# Variants of an antibody Fv against the acetolactate synthase small subunit

The binder covers a surface of the acetolactate synthase small subunit built mainly from β-strands, with helices and loops at its margins. Charged side chains lie there among hydrophobic patches and exposed backbone groups. All structures and changes in binding described here are predictions, and none has been measured.

Target sequence: MQQQTHDNVILELTVRNHPGVMTHVCGLFARRAFNVEGILCLPIQDSDKSRIWLLVNDDQRLEQMISQIDKLEDVVKVARNQSDPSMFNKITVFFE

Starting Fv: VH: QVQLQESGAGLVKPSETLSLTCGVAGGSISSYDWSWIRQPPGKGLEWIGEIEGLGYTNYNPSLKSRVTISVDTSKSQFSLKLSSVTAADTAVYYCARLALYKGSPDEGGYWGQGTLVTVSS VL: DIQMTQSPSILSASVGDRVTITCRASQSILKYLAWYQQKPGKAPTLVIYDASKLQSGVPSRFSGTESGTEFTLTISSLQPDDFATYYCQQHYSTIFTFGQGTKLEIK

Folding the sequences together gives this model.
Amino acid sequence: MQQQTHDNVILELTVRNHPGVMTHVCGLFARRAFNVEGILCLPIQDSDKSRIWLLVNDDQRLEQMISQIDKLEDVVKVARNQSDPSMFNKITVFFE
Amino acid sequence: QVQLQESGAGLVKPSETLSLTCGVAGGSISSYDWSWIRQPPGKGLEWIGEIEGLGYTNYNPSLKSRVTISVDTSKSQFSLKLSSVTAADTAVYYCARLALYKGSPDEGGYWGQGTLVTVSS
Amino acid sequence: DIQMTQSPSILSASVGDRVTITCRASQSILKYLAWYQQKPGKAPTLVIYDASKLQSGVPSRFSGTESGTEFTLTISSLQPDDFATYYCQQHYSTIFTFGQGTKLEIK
């Protein structure tokens, strides 16, 4: 089956679990015509925070996007994973 | 405050598996990300990997094929296994909750006291 | 991997001196950089987080600045307690890396 190419990266965000945070994050991408190829949002146990994983292309605009995400009030951490986007491939396999 | 303490065998034979456990007191283990770091005698710090609250792991690529980090929330512990050790794996091993969050990084910067693991020939 | 290059590797100084330690990232890491102090036989302790913010309990003579991919730790007037090894560490990538360290020695 199709595997994500080496051109994809996963952005891992930690956010305050407030209504509208997903809209703000996704809205940044939408306003710049930057496609989000996958998204997973799960609450962090015993916390007021959630973890978001975004599968995106390693586009030259990505550094600017990360800087904009970092400026969002509800985003407390952004981390970039370029080495292995297999997380989303494993989820796809689960549904096969 | 959060307190971390490493435990495990201080002497490991070559080709065997190094196994350490970090006990976490004073906080919820599932709410944070936890790291293992090592320091060979007289040398710098090398990050080994981390485990995130949902069990997702990130490993140093140079060690990835030999490293497993796991968490036991019921015991408030997380663990390191490093397989196929050699003398190059002799180091002081630390567990830590690193300072990763903007705005509240005083939730991080906690380290265990470190434990020397010697790989003897 | 994001490489963190510290300079100098060894710095000799006297009590009362102003010293500067530099850490350069191989790519942009925003402000996701911490500085640690380590004394012999002890675990590292956090000095600076978010590139420039002072950790609670750390004396105000410590400060951090950033410019692009270059990060600087400054101690404005060295005290005997400040002779130690200093490490920078980035957490912009999910693969964390430390600088190789700077040993700050008494002259």

Numbering runs sequentially along each chain and follows no antibody scheme. Binder residues are marked heavy or light, and unmarked residues belong to the target.

In the starting design, heavy D33 and heavy E52 form salt bridges with R51, while CDR-H3 lies against V76 and K77. The light chain covers the helix bearing I66 and D70 and the strand around R80. Each step makes a change to the incumbent, the best design so far.

## Step 1: heavy S104Y

With heavy S104Y in CDR-H3, computed binding goes down sharply. The serine has no lasting contact with the target, yet the tyrosine variant cannot be placed reliably. No lost serine contact explains this, so the loop may simply lack room for a ring. The starting design remains the incumbent.

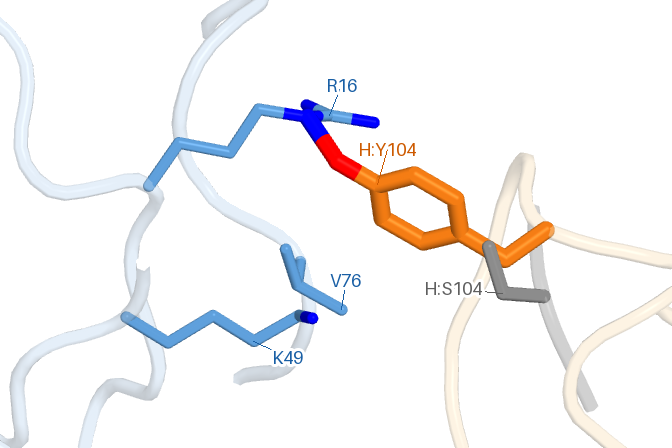
Heavy S104Y, with the old side chain in gray, the new one in orange and target residues R16, K49 and V76 in blue. Dashes in these pictures mark polar contacts in a single prediction; the text follows the consensus of the predictions, so the two can differ.

## Step 2: heavy Y101F

Heavy Y101F, also in CDR-H3, is predicted to diminish binding greatly. The tyrosine rests against T14, K49, V76 and K77 on the target's strands. Phenylalanine lacks only the hydroxyl but leaves the binding mode uncertain, which suggests that this partly charged site favors a ring with a polar tip. Tyrosine is kept.

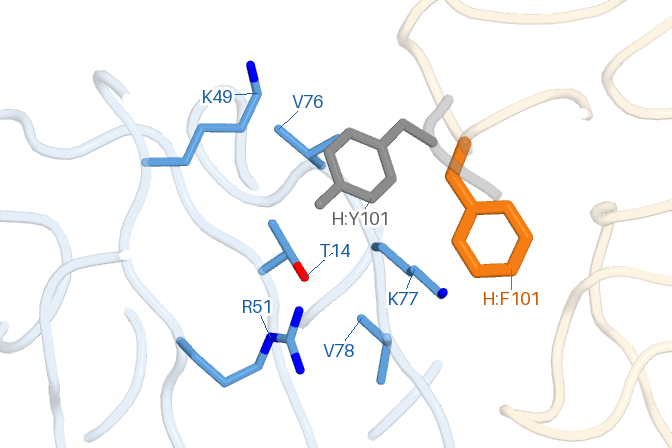
Heavy Y101F among target residues T14, K49, R51, V76 and K77.

## Step 3: light T94N

Light T94N in CDR-L3 leaves predicted affinity about the same. Threonine contacts A79 and N81 and shares a backbone hydrogen bond with R80, whereas asparagine stays against N81 and hydrogen-bonds to it and to E12. Elsewhere, heavy E107 gains a salt bridge with K49 and heavy L100 loses contact with K77. The gains and losses appear to cancel, and the change is not carried forward.

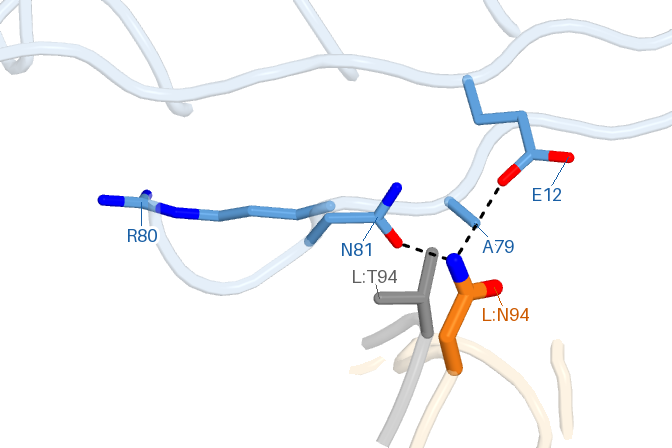
Light T94N beside target residues E12, A79, R80 and N81.

## Step 4: light Y92N

On making light Y92N in CDR-L3, the modelled interface deteriorates severely. The tyrosine lies against I66 and R80, and its backbone hydrogen-bonds to that of R80. Asparagine yields no dependable complex, plausibly because a short amide cannot cover the nonpolar surface that the ring does. The incumbent stands.

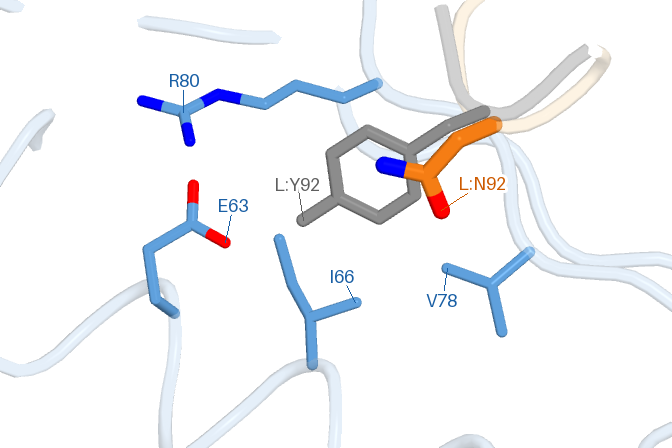
Light Y92N laid onto the earlier design's pose, with target residues E63, I66, V78 and R80.

## Step 5: light Y92F

Light Y92F, at the same position, is predicted to boost binding. Phenylalanine preserves the contact with I66 and the backbone bond to R80, while its other packing shifts from R80 to V78. Heavy E107 also gains a salt bridge with K49. Set beside the asparagine result, this suggests that the ring matters here and that its hydrophobic neighbors have no need of the hydroxyl. This variant becomes the incumbent.

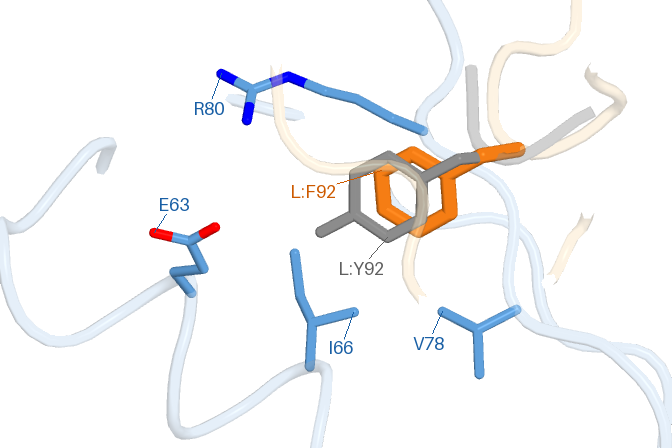
Light Y92F with target residues E63, I66, V78 and R80.

## Step 6: heavy L100Q

Predicted affinity decreases with heavy L100Q in CDR-H3. Leucine leans on K77, which glutamine only grazes. A salt bridge from heavy D33 to K77 and a contact between heavy Y56 and D84 appear but do not compensate. The hydrocarbon stem of the target lysine probably prefers a nonpolar partner, and leucine stays.

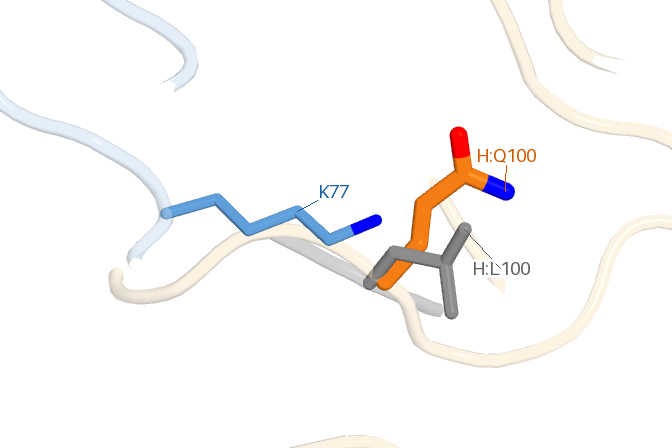
Heavy L100Q next to target residue K77.

## Step 7: heavy K102E

Heavy K102E reverses a charge in CDR-H3, and computed binding goes down steeply. The lysine forms a salt bridge with D70 and hydrogen-bonds to the backbone of D70 and V75. It also lies against V76, with which it shares a backbone bond. The glutamate variant has no trustworthy placement, probably because its side chain cannot donate those hydrogen bonds and would repel D70. The change is rejected.

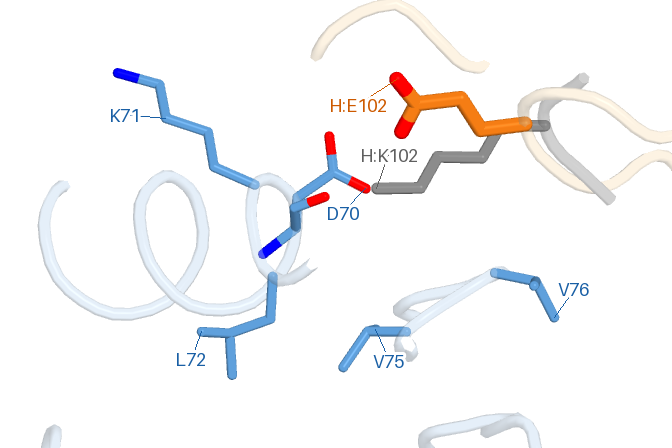
Heavy K102E superimposed on the earlier design's pose, with target residues D70, L72, V75 and V76.

## Step 8: light L30V

Light L30V in CDR-L1 causes a large decrease in predicted affinity. In the incumbent, leucine reaches S67 and D70 on the target helix, but with valine the arrangement of the complex is unresolved. A shorter side chain that branches close to the backbone may fall short of the helix or distort the loop. Leucine is retained.

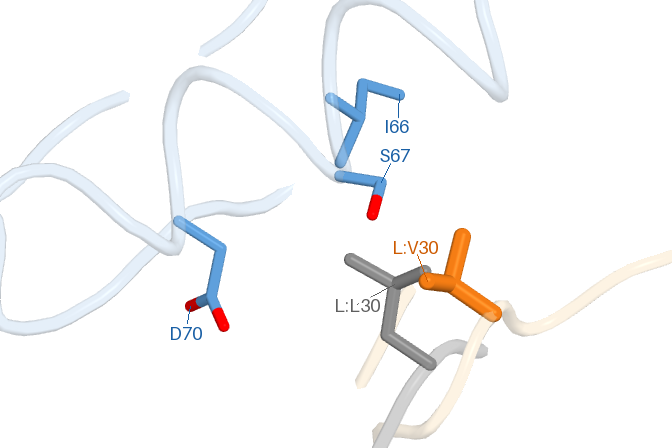
Light L30V facing target residues I66, S67 and D70.

## Step 9: heavy K102F

The modelled interface deteriorates greatly with heavy K102F. Phenylalanine offers neither the lysine's charge toward D70 nor its hydrogen bonds to the target backbone, and no reliable binding mode emerges. Since a neutral ring fares poorly as well as an acid, loss of the ammonium group is a likely common cause. The incumbent keeps its lysine.

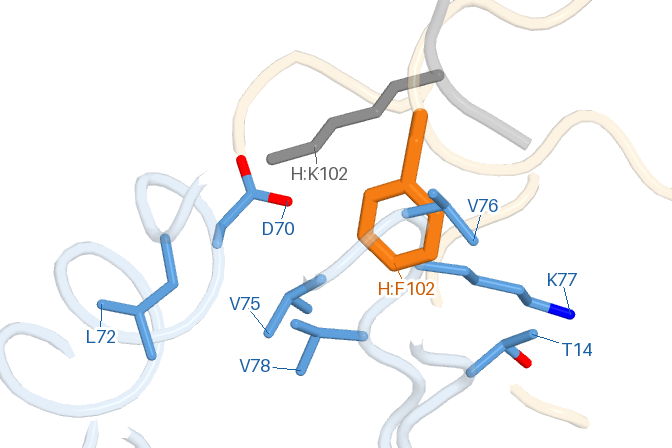
Heavy K102F laid onto the earlier design's pose, with target residues including D70, V75, V76 and K77.

## Step 10: light S93N

After light S93N in CDR-L3, computed binding goes down markedly. Serine only brushes R80 and Q82, and the asparagine variant cannot be positioned with confidence. Such slight contacts do not explain the size of the loss, although a larger residue might disturb the adjacent backbone bonds to R80. The change is dropped.

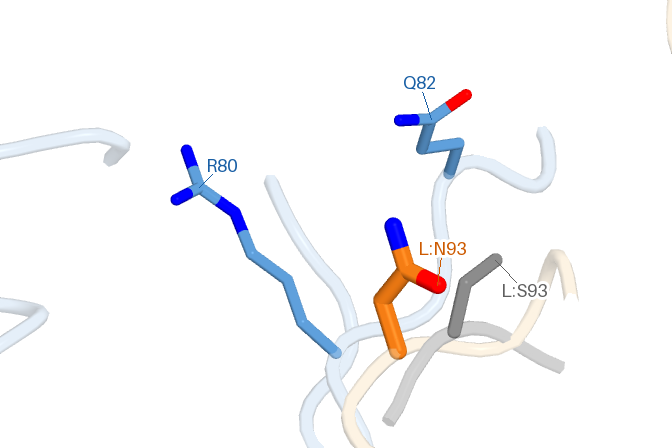
Light S93N near target residues R80 and Q82.

## Step 11: light Y32I

Light Y32I in CDR-L1 is predicted to diminish binding severely. The tyrosine spans helix and strand, contacting D70, K77 and V78 and hydrogen-bonding to D70 and the V78 backbone. Isoleucine has neither the reach nor the hydroxyl, which probably accounts for its poorly defined complex. Tyrosine remains.

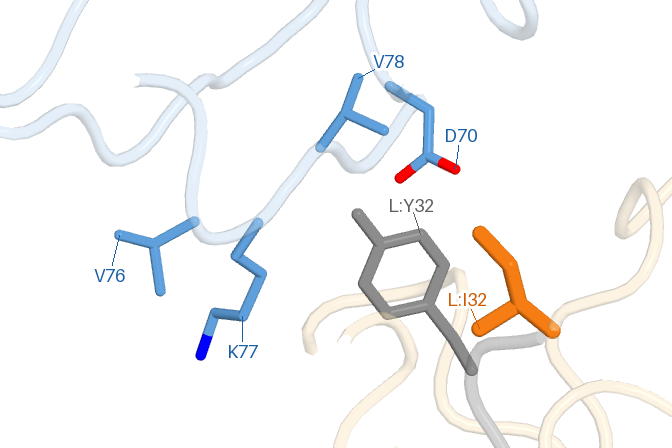
Light Y32I with target residues D70, V76, K77 and V78.

## Step 12: light H91Y

Predicted affinity increases with light H91Y in CDR-L3. Histidine scarcely meets K77, whereas the tyrosine hydrogen-bonds to it through its own backbone. Light K31 also gains a salt bridge with D70. Because neither new bond involves the ring, the larger side chain may act indirectly, by settling the light-chain loops. The change joins light Y92F in the incumbent.

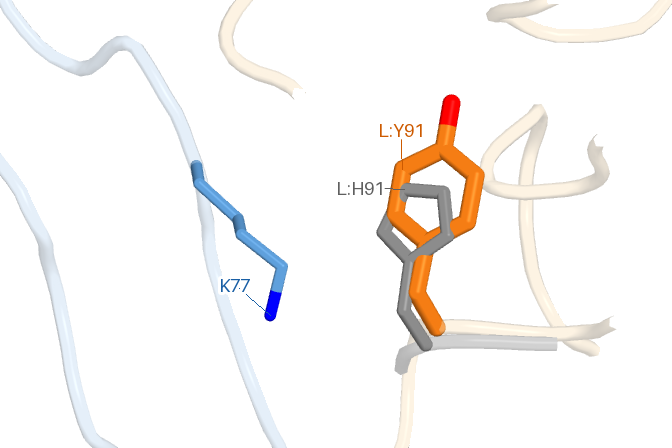
Light H91Y beside target residue K77.

## Step 13: heavy Y101E

With heavy Y101E, the modelled interface deteriorates sharply. In the incumbent, the tyrosine contacts T14, K49, V76 and K77 and also hydrogen-bonds to R51. Glutamate gives no credible placement despite these basic neighbors. Together with the phenylalanine result, this implies that the site needs both ring and hydroxyl, and that a negative charge is no substitute. The incumbent is unchanged.

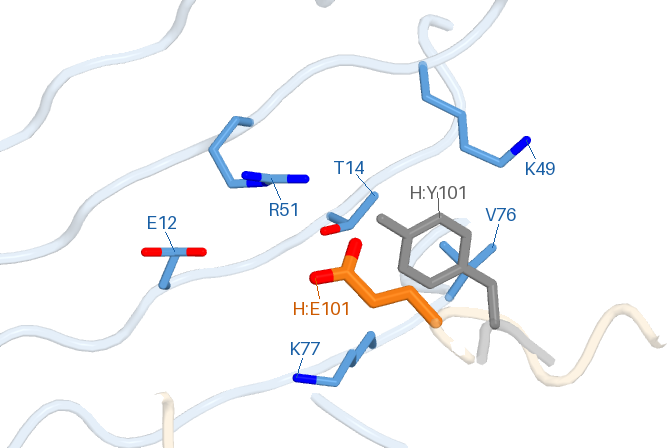
Heavy Y101E overlaid on the earlier design's pose, with target residues including T14, K49, R51 and K77.

## Step 14: heavy S104W

Heavy S104W is predicted to diminish binding by a wide margin. The serine still makes no persistent contact, and tryptophan leaves the position of the Fv in doubt. Both aromatic replacements fare poorly, consistent with a need for a small residue to maintain the shape of CDR-H3. Serine is kept.

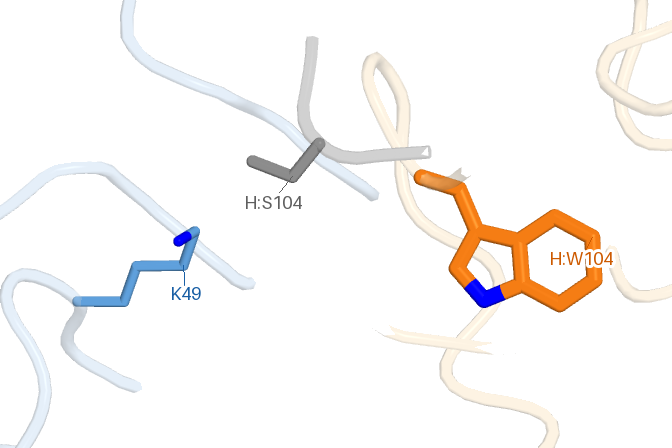
Heavy S104W near target residue K49.

## Step 15: light S93D

Computed binding goes down with light S93D. Like serine, aspartate only skims R80, and it forms no salt bridge there. An unfavorable approach between heavy D33 and E12 disappears, so the contacts do not explain the decline. As with asparagine, the loop may accommodate serine better than a larger side chain. The change is not adopted.

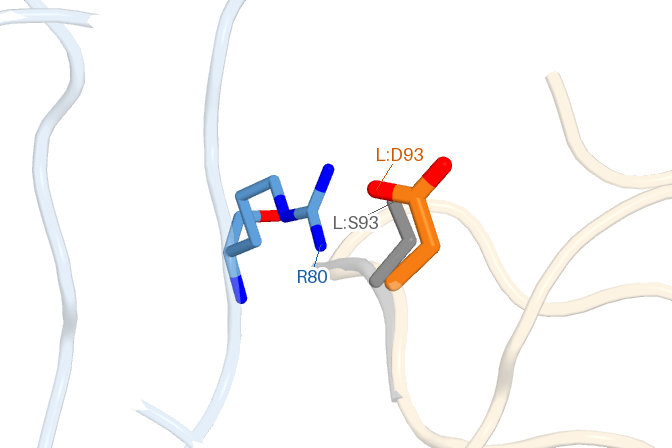
Light S93D next to target residue R80.

## Step 16: heavy G53A

With heavy G53A in CDR-H2, the modelled interface improves. Glycine has no stable target contact, and alanine makes only a glancing one with I44. Nearby, heavy L54 gains contact with R51, and heavy D33 is no longer close to the like-charged E12. The methyl group may help mainly by restricting the loop and positioning its neighbors. The change is kept.

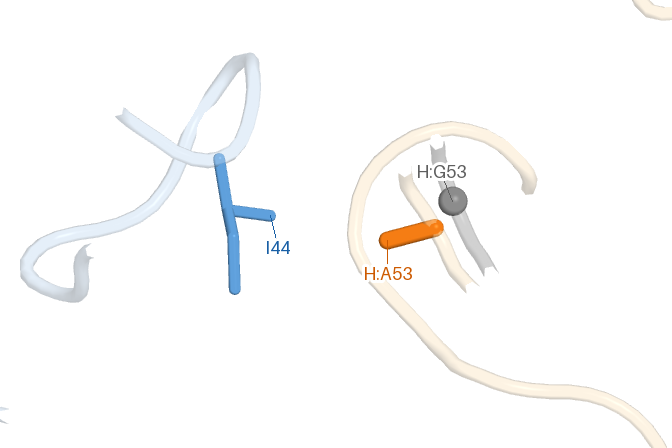
Heavy G53A beside target residue I44.

## The final design

The best design of the series combines light Y92F, light H91Y and heavy G53A. Its computed binding is far better than that of the starting design, and its interface is predicted with confidence.

Final Fv: VH: QVQLQESGAGLVKPSETLSLTCGVAGGSISSYDWSWIRQPPGKGLEWIGEIEALGYTNYNPSLKSRVTISVDTSKSQFSLKLSSVTAADTAVYYCARLALYKGSPDEGGYWGQGTLVTVSS VL: DIQMTQSPSILSASVGDRVTITCRASQSILKYLAWYQQKPGKAPTLVIYDASKLQSGVPSRFSGTESGTEFTLTISSLQPDDFATYYCQQYFSTIFTFGQGTKLEIK

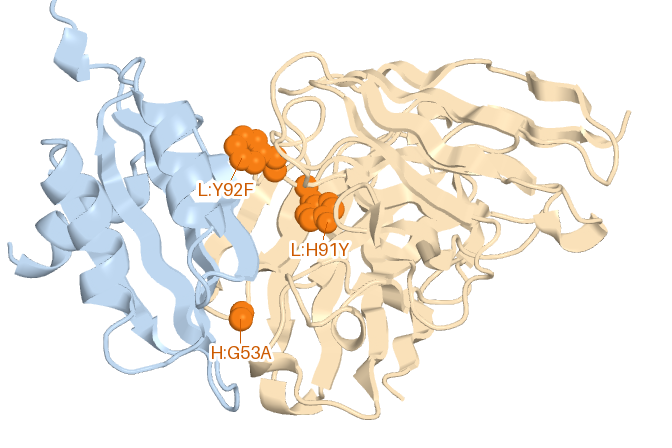
The whole final complex, with the target in pale blue, the binder in pale orange and the side chains that differ from the start as orange spheres.

## What this target wants from a binder

The predictions favor a binder that engages D70 and the stretch from V75 to R80, including its backbone. Lysine at heavy 102 and tyrosine at light 32 supply hydrogen bonds there, while leucine at light 30 reaches the helix. Heavy 101 favors tyrosine, with its ring against the strands and its hydroxyl available to R51. Light 92, beside the hydrophobic I66, does best with phenylalanine. Heavy D33 and heavy E52 pair with R51, and heavy L54 covers L42 and W53, although no step tests these positions.

Residues with little direct contact also matter to computed binding. The predictions favor tyrosine at light 91, alanine at heavy 53, leucine at heavy 100 and serine at both light 93 and heavy 104, while light 94 accepts threonine or asparagine. They disfavor aromatic bulk at heavy 104, asparagine or aspartate at light 93, a shorter side chain at light 30, and loss of the positive charge at heavy 102. Removing the ring at light 32, light 92 or heavy 101 is predicted to be very costly, as is removing just the hydroxyl at heavy 101.